An arginine juts from a helix in the middle of this binding site, and in the starting model, antibody glutamates reached in to meet it. The target was a semialdehyde dehydrogenase NAD-binding domain-containing protein from Bacillota, possibly represented here by just one domain, and the binder was an antibody Fv. Every structure and every effect on binding described here was computed, not measured.

The target sequence: MSKTLNIAVVGATGRVGSTFIEVLQERKFPINNIYFFASAKSAGKKIEFAGKEYEVEELTENSFDRDLDLALFFSRRFHK

The starting heavy and light chains: VH: EVQLQESGAELMKPGASVKISCKATGYTSAVNIFEWIKQRPGHSLEWIGEIDIDDGDTYYNEKVKGKVTFTADASSNTAYMQLSSLTSEDSAVYYCARFGINSRYWGQGTTLTVSS VL: DIELTQSPATLSVTPGDSVSLSCRASQSVLFFLHWYQQKSHESPRLLIKYASILVSGIPSRFSGSGSGTDFTLSINSVETEDFGVYFCQQDSGDTITFGGGTKLDIK

A model of the two together, with the target as the first chain:
Amino acid sequence: MSKTLNIAVVGATGRVGSTFIEVLQERKFPINNIYFFASAKSAGKKIEFAGKEYEVEELTENSFDRDLDLALFFSRRFHK
Amino acid sequence: EVQLQESGAELMKPGASVKISCKATGYTSAVNIFEWIKQRPGHSLEWIGEIDIDDGDTYYNEKVKGKVTFTADASSNTAYMQLSSLTSEDSAVYYCARFGINSRYWGQGTTLTVSS
Amino acid sequence: DIELTQSPATLSVTPGDSVSLSCRASQSVLFFLHWYQQKSHESPRLLIKYASILVSGIPSRFSGSGSGTDFTLSINSVETEDFGVYFCQQDSGDTITFGGGTKLDIK
Repeated sequence: MSKTLNIAVVGATGRVGSTFIEVLQERKFPINNIYFFASAKSAGKKIEFAGKEYEVEELTENSFDRDLDLALFFSRRFHK
Repeated sequence: EVQLQESGAELMKPGASVKISCKATGYTSAVNIFEWIKQRPGHSLEWIGEIDIDDGDTYYNEKVKGKVTFTADASSNTAYMQLSSLTSEDSAVYYCARFGINSRYWGQGTTLTVSS
Repeated sequence: DIELTQSPATLSVTPGDSVSLSCRASQSVLFFLHWYQQKSHESPRLLIKYASILVSGIPSRFSGSGSGTDFTLSINSVETEDFGVYFCQQDSGDTITFGGGTKLDIK
């Protein structure tokens, strides 16, 4: 059985981050847990992924103090 | 199901300004970004830029710098695009769209005609 | 900006023919390539998302393939309602770009 991954997506409420999240869903990536991070202004928003609803968390220094296999970073284009 | 409703057709004189609206209904997404696209008659689609209506962040195609201004009213889920100093080259259909997870929807288009 | 080059510009066919439309990107867009159909006086209609994923409600005679820089839209057994203009579109990064389009005409 293929290993499922614990994945974090940073910038989850931006356009590029959102399109990548859709790719993960449509390609049925082997995900155990998925976490969505963004700025304080976007925290608390909801994302539906693979039939389940997830709350977007504020990115903090401690966000990666959890069991993660992969973290994907998407910054807002406008501020690069 | 999402619907994007744009404001009606506009006939304008050169040098004027116009504001086009796009209202989203039936849409509940953490990604609240509106795209604007121009299509001149017989031409392909040209991306103008985007606005995140939750925080007001905007990004413009370099080609339209100084021509276009995006604004929004988050409470009514409506985005606006203002075009200034109109010329005949601004005559086109202008689409709003929303892209992202579970979202690839287009408005019906707003026809802008600029004639002397 | 990532340039998308579509070919051919016009393709004339008889209903029942099978066709392939090309879209080439100036740099890799990975899988972030989408195909639209546009008929006169209408908004673009999404056919294929992420290179190869058929959109719900689109006939199965449409298919997409490719990744990176070279993409193909295929229509197996063209029907009369398929005539129109086809655009590719990418959103892999900071900007969104569209191809110049391929017009599919009746021969």

Residues are numbered sequentially along each chain, without an antibody numbering scheme. The central arginine is target R15, and its helix continues through E22 and E26 to R27. Nearby on the target are a loop bearing R76 and R77 and a strand bearing K45 and I47. Each mutant was built on and compared with the reference, meaning the best design up to that point, which was initially the starting Fv.

Heavy-chain R104N was predicted to be strongly deleterious. The arginine, in CDR-H3, had only grazed target T19 and E22, yet with asparagine there the complex could not be modelled with confidence. So little contact does not explain so large an effect. A positive charge near E22 may have mattered, or the arginine may have supported the loop's shape.

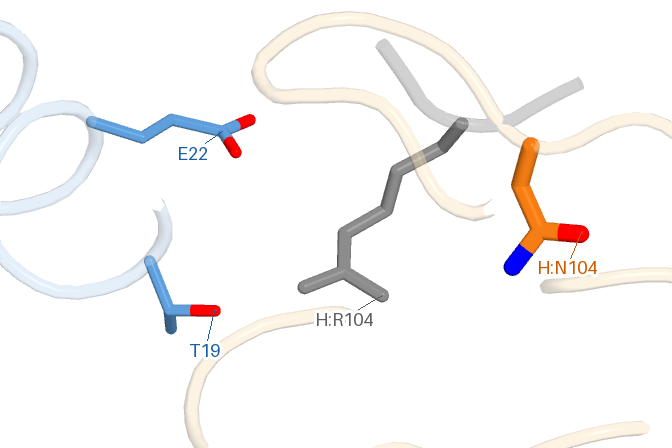
Heavy-chain R104N beside target T19 and E22, with the old side chain in gray, the new one in orange and target residues in blue. The close-ups each come from a single predicted structure, whose polar contacts are dashed; the text goes by what most predictions agree on, which may be fewer bonds.

With heavy-chain D55E, predicted affinity increased. The aspartate in CDR-H2 had formed a salt bridge with target R76. Glutamate paired with R77 instead, hydrogen-bonded to S39 and S42, and met K41 through both a backbone hydrogen bond and side-chain packing. Light-chain D94 also came to rest against target R76. The extra methylene probably let the same charge reach a polar patch that aspartate could not. This mutant became the reference.

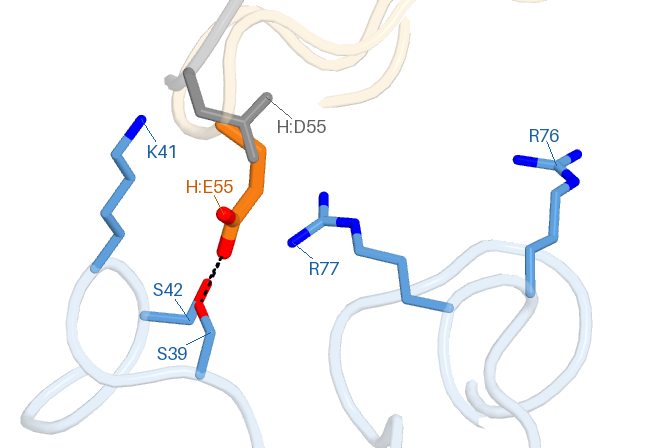
Heavy-chain D55E with target S39, K41, S42, R76 and R77.

The heavy-chain G100D mutant was predicted to bind far worse. This CDR-H3 glycine had sat at the edge of contact with target S18, T19 and E22, and the aspartate only brushed E22. Heavy-chain V31 lost its packing against target S18, while heavy-chain N102 and light-chain S52 lost hydrogen bonds to target E22 and R27, respectively. An acid beside a glutamate invites repulsion, and there may have been little room for a side chain. Glycine stayed.

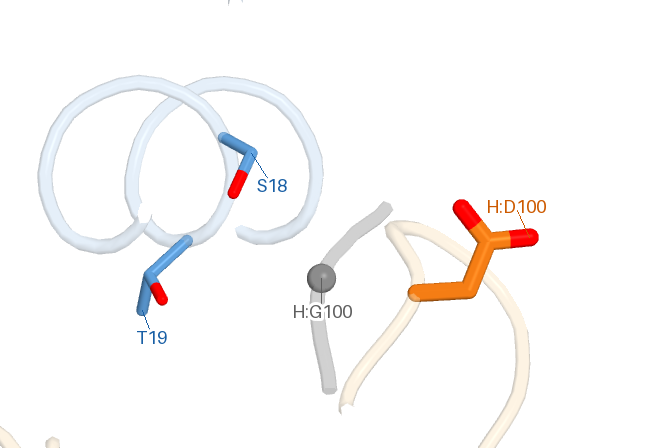
Heavy-chain G100D next to target S18 and T19.

Heavy-chain Y59N was predicted to be neutral. The CDR-H2 tyrosine had lain against target R76, whereas asparagine made only glancing contact with R15 and R77. Heavy-chain E50 and light-chain D94 also lost contacts with target R76. The ring's packing was apparently dispensable, but removing it brought no advantage, so the reference was unchanged.

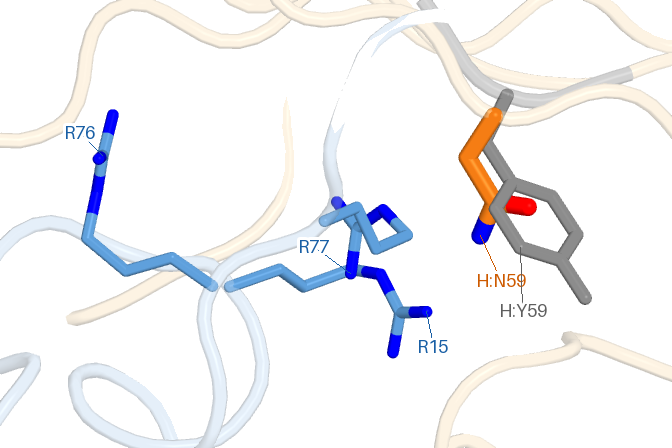
Heavy-chain Y59N among target R15, R76 and R77.

Combining heavy-chain N102T + light-chain F31L left predicted affinity about the same. The asparagine had hydrogen-bonded to target Q25 and, through its backbone, to E22; threonine held no lasting contact. On the light chain, leucine skimmed target V23 and R27, much as phenylalanine had skimmed R27. Heavy-chain I101 gained packing against target I47, and light-chain Y50 lost a hydrogen bond to the target T19 backbone. Either both replacements mattered little or their effects cancelled, and neither was kept.

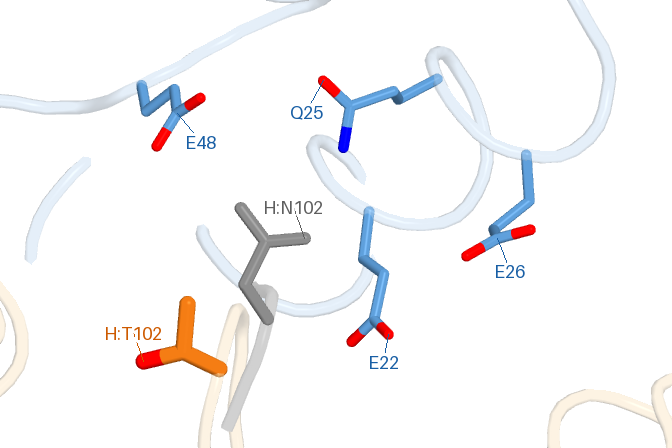
Heavy-chain N102T with target E22, Q25, E26 and E48.

Light-chain D94T made little difference to predicted binding. Like the aspartate in CDR-L3, threonine leaned on target R76 and made a backbone hydrogen bond to R15, but it could not keep the salt bridge with R76. Heavy-chain V31 also slipped off target S18. With other antibody acids already around the arginine loop, this particular charge may have been redundant. The reference kept its aspartate.

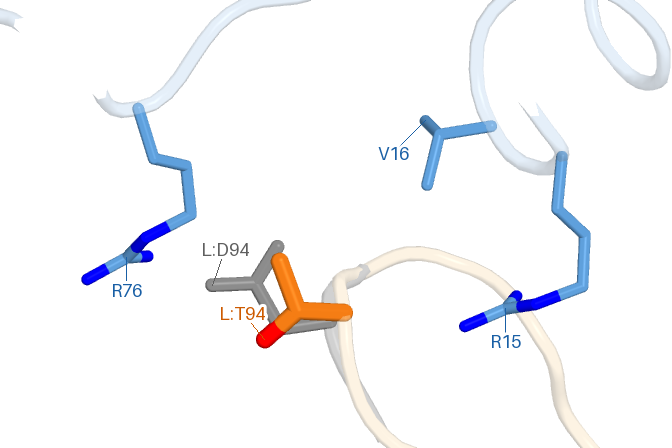
Light-chain D94T near target R15, V16 and R76.

Light-chain F31E was computed to be favorable. Where the CDR-L1 phenylalanine had hardly reached target R27, glutamate formed a salt bridge with it and nestled against V23. Light-chain I53 gained contact with target R27 too. Leucine at this position, albeit in a double mutant, had brought no gain, which suggests that the end of the helix rewarded a complementary charge more than hydrophobic surface. The new reference carried this replacement along with heavy-chain D55E.

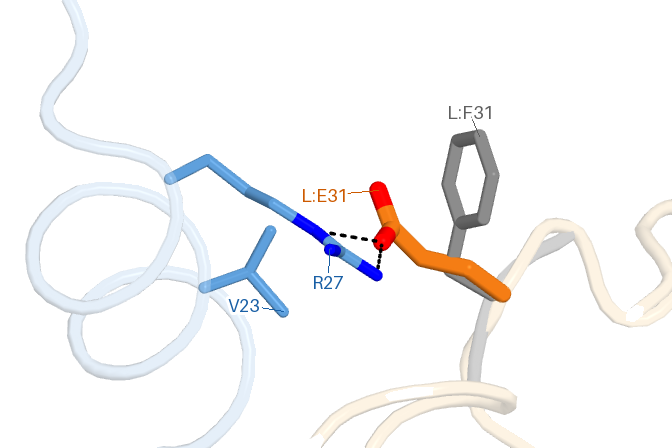
Light-chain F31E with target V23 and R27.

For heavy-chain N102Y, predicted affinity was essentially unchanged. Tyrosine preserved the asparagine's hydrogen bonds to target E22 and Q25, laid its ring against both, and added a hydrogen bond to the E48 backbone. Light-chain Y50, however, lost its bond to the target T19 backbone. Since neither shedding contacts with threonine nor adding them with tyrosine had shifted the outcome, position 102 looked permissive. Asparagine was retained.

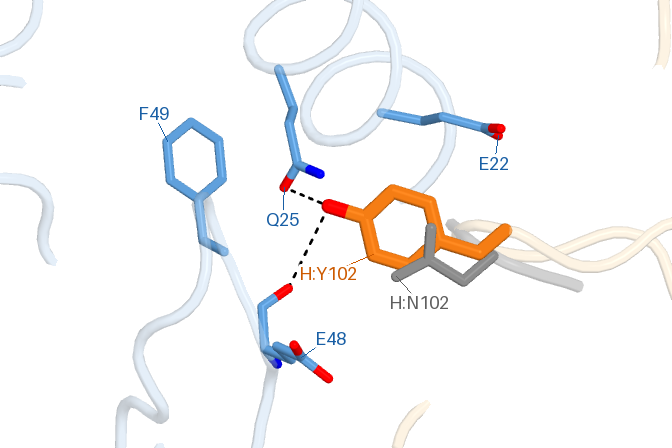
Heavy-chain N102Y with target E22, Q25, E48 and F49.

Predicted affinity decreased with heavy-chain A30E + D57Q. The CDR-H1 alanine had fitted against target K45 and I47 and made a backbone hydrogen bond to K45, while glutamate merely brushed that strand and T13. In CDR-H2, the aspartate's salt bridge with target R77 gave way to a glutamine with no stable partner. Crowding at the strand and loss of a charge pair were both plausible causes, and this mutant could not separate them. Both replacements were dropped.

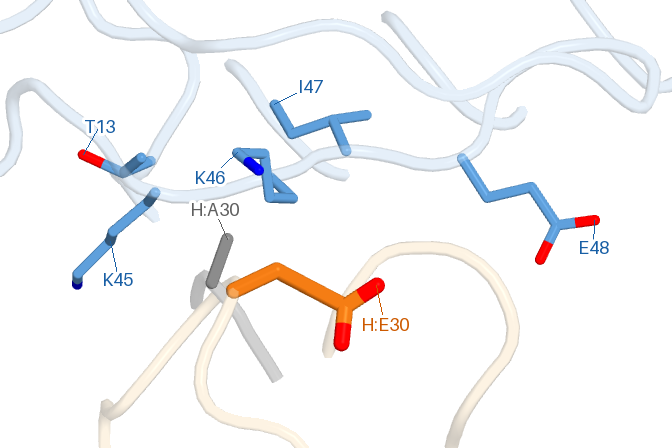
Heavy-chain A30E beside target T13, K45, K46, I47 and E48.

Heavy-chain I33K + light-chain Y50R was computed to be highly unfavorable. The isoleucine had rested on target G14 and R15. The tyrosine, in CDR-L2, had covered target T19, E22 and V23, with hydrogen bonds to T19, E22 and R27. The mutant yielded no reliable binding arrangement, so its contacts could not be read. Lysine may have been repelled by target R15, and arginine may have been a poor substitute for a ring lying along the helix, but the blame could not be divided. The reference stood.

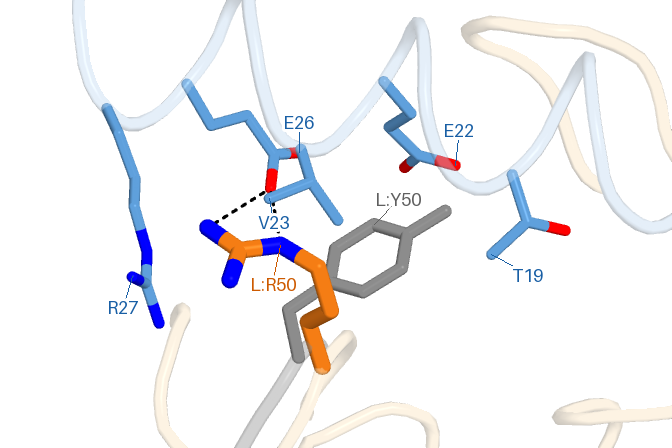
Light-chain Y50R with target T19, E22, V23, E26 and R27.

Light-chain G93S had no appreciable effect on predicted affinity. Serine kept the hydrogen bond that the CDR-L3 glycine had made to target R15, as expected of a bond made through the backbone. Heavy-chain E55 and D57 lost their salt bridges with target R77 without evident cost, hinting that those exact pairings were not essential. Serine was not carried forward.

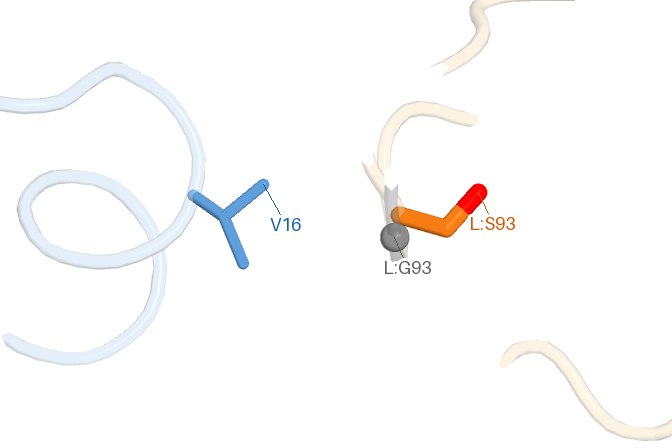
Light-chain G93S near target V16.

With light-chain K49H, predicted affinity was much lower. This framework lysine had formed salt bridges with target E22 and E26, and histidine, shorter and mostly uncharged, engaged neither. Light-chain D94 gained a backbone hydrogen bond to target R76, but contacts loosened along the helix: heavy-chain I101 left target I21, heavy-chain N102 left Q25, and light-chain Y50 lost its bond to the T19 backbone. The lysine, which stayed, seemed to anchor the antibody on the helix's acidic face.

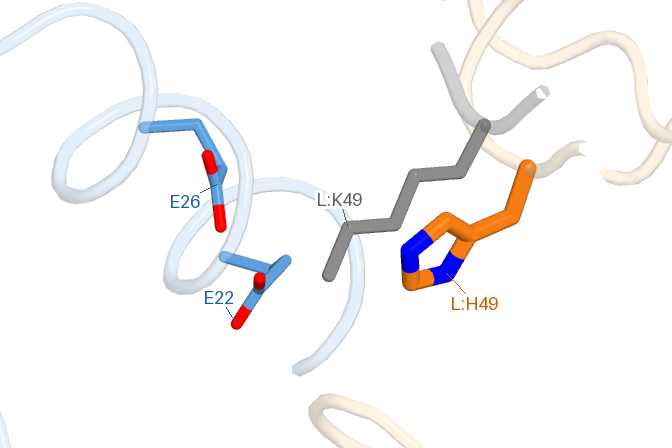
Light-chain K49H facing target E22 and E26.

The heavy-chain D54Y + light-chain D91S mutant was predicted to bind better. Tyrosine in CDR-H2 gave up the aspartate's salt bridge with target K45 but still lay against that lysine. Light-chain residue 91 stayed marginal, skimming target F78 instead of R15 and T19. Nearby, heavy-chain A30 exchanged its hydrogen bond to target K45 for a backbone-to-backbone bond with K46 and reached V56, and heavy-chain V31 reached target I47. Heavy-chain I33 lost contact with target G14, and heavy-chain E55 with target R77. A closer fit of CDR-H1 to the strands may explain the gain, though neither replacement could be credited alone. Both entered the reference.

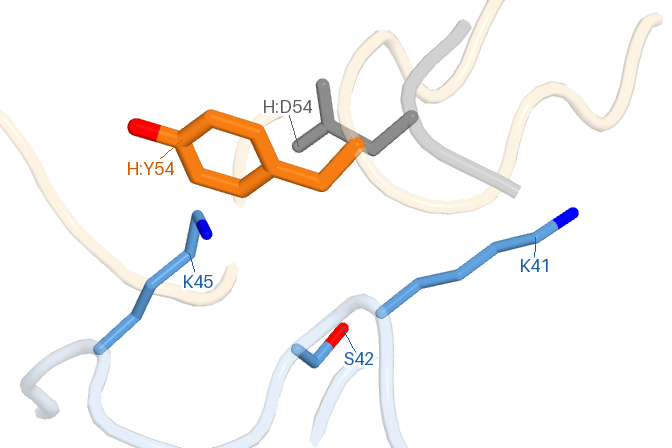
Heavy-chain D54Y with target K41, S42 and K45.

Heavy-chain Y54D + E55D, which restored both original aspartates, sharply decreased predicted affinity. D54 recovered its salt bridge with target K45. D55, however, only grazed target K41, whereas glutamate had hydrogen-bonded to S39 and S42 and leaned on R76. Heavy-chain A30 and V31 lost their packing with target V56 and I47, and light-chain D94 came away from target F78. The result agreed with the earlier preference for glutamate at 55, but did not isolate the tyrosine's contribution. The reversion was discarded.

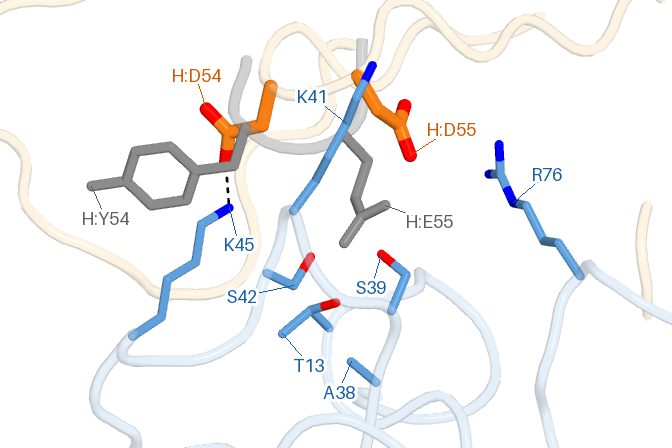
Heavy-chain Y54D + E55D with target S39, K41, S42, K45 and R76.

Heavy-chain D57Y was predicted to be deleterious. The aspartate had been paired with target R76, and tyrosine traded that salt bridge for packing against R76 and F78. Small gains elsewhere, at target G14, R15 and E22, came with heavy-chain A30 losing target V56 and heavy-chain V31 losing target T13 and I47. Both mutants that removed this acid had fared worse, consistent with a preference for negative charge beside the arginine loop. Aspartate remained.

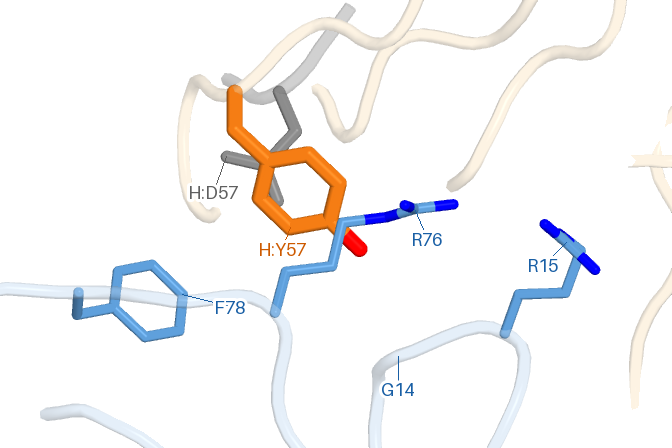
Heavy-chain D57Y with target G14, R15, R76 and F78.

Predicted binding was far worse for heavy-chain I101Y. The CDR-H3 isoleucine had sat against target S18 and I21. Tyrosine kept those contacts, extended to I47 and hydrogen-bonded to the A12 backbone, and target R15 and R77 gained some partners. But heavy-chain A30 and V31 again lost target V56 and I47, and heavy-chain E50 lost its salt bridge with target R77. The larger ring may have displaced CDR-H1 from the strands, and it was not kept.

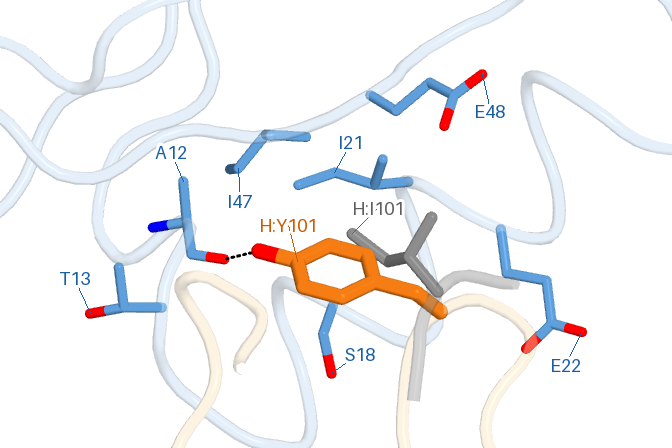
Heavy-chain I101Y with target A12, T13, S18, I21 and I47.

The best design overall carried heavy-chain D54Y + D55E and light-chain F31E + D91S. It was predicted to bind far better than the starting Fv, with a confidently modelled interface.

Its sequences: VH: EVQLQESGAELMKPGASVKISCKATGYTSAVNIFEWIKQRPGHSLEWIGEIDIYEGDTYYNEKVKGKVTFTADASSNTAYMQLSSLTSEDSAVYYCARFGINSRYWGQGTTLTVSS VL: DIELTQSPATLSVTPGDSVSLSCRASQSVLEFLHWYQQKSHESPRLLIKYASILVSGIPSRFSGSGSGTDFTLSINSVETEDFGVYFCQQSSGDTITFGGGTKLDIK

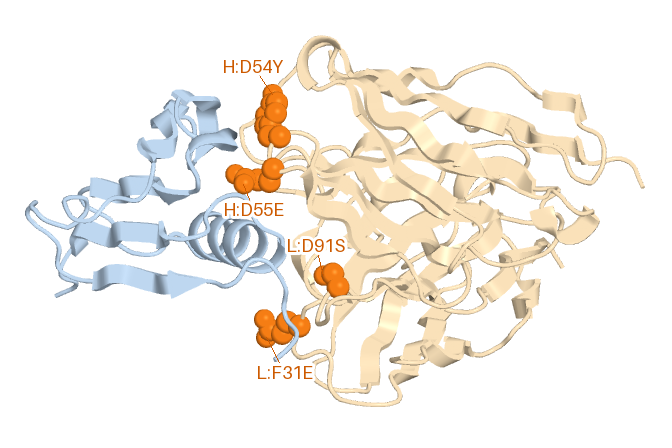
The final complex, with the target in pale blue, the antibody in pale orange and side chains that differ from the start as orange spheres.

For this target, the predictions favor charges matched patch by patch. Acids suit the basic side: heavy-chain E35 and E50 met target R15, and heavy-chain D52 and D57 met target R76, though only position 57 was varied. Glutamate is favored at heavy-chain 55, where it reaches target S39 and S42, and at light-chain 31, opposite target R27. The acidic face of the helix calls for positive charge, from light-chain K49 at target E22 and E26 and from heavy-chain R104, which paired with target E22 in the final model.

Between the charges, the predictions favor a close fit: glycine at heavy-chain 100, isoleucine at 101, and compact A30 and V31 against the target's strands. Heavy-chain Y54 beside target K45 and light-chain Y50 along the helix are worth keeping, although the evidence for each came from double mutants. Heavy-chain 59 and 102 and light-chain 93 and 94 appear more forgiving. The changes to avoid are removing the lysine or arginine facing target E22, putting an acid at heavy-chain 100, and adding a bulky ring at heavy-chain 57 or 101, where new contacts came with lower predicted affinity.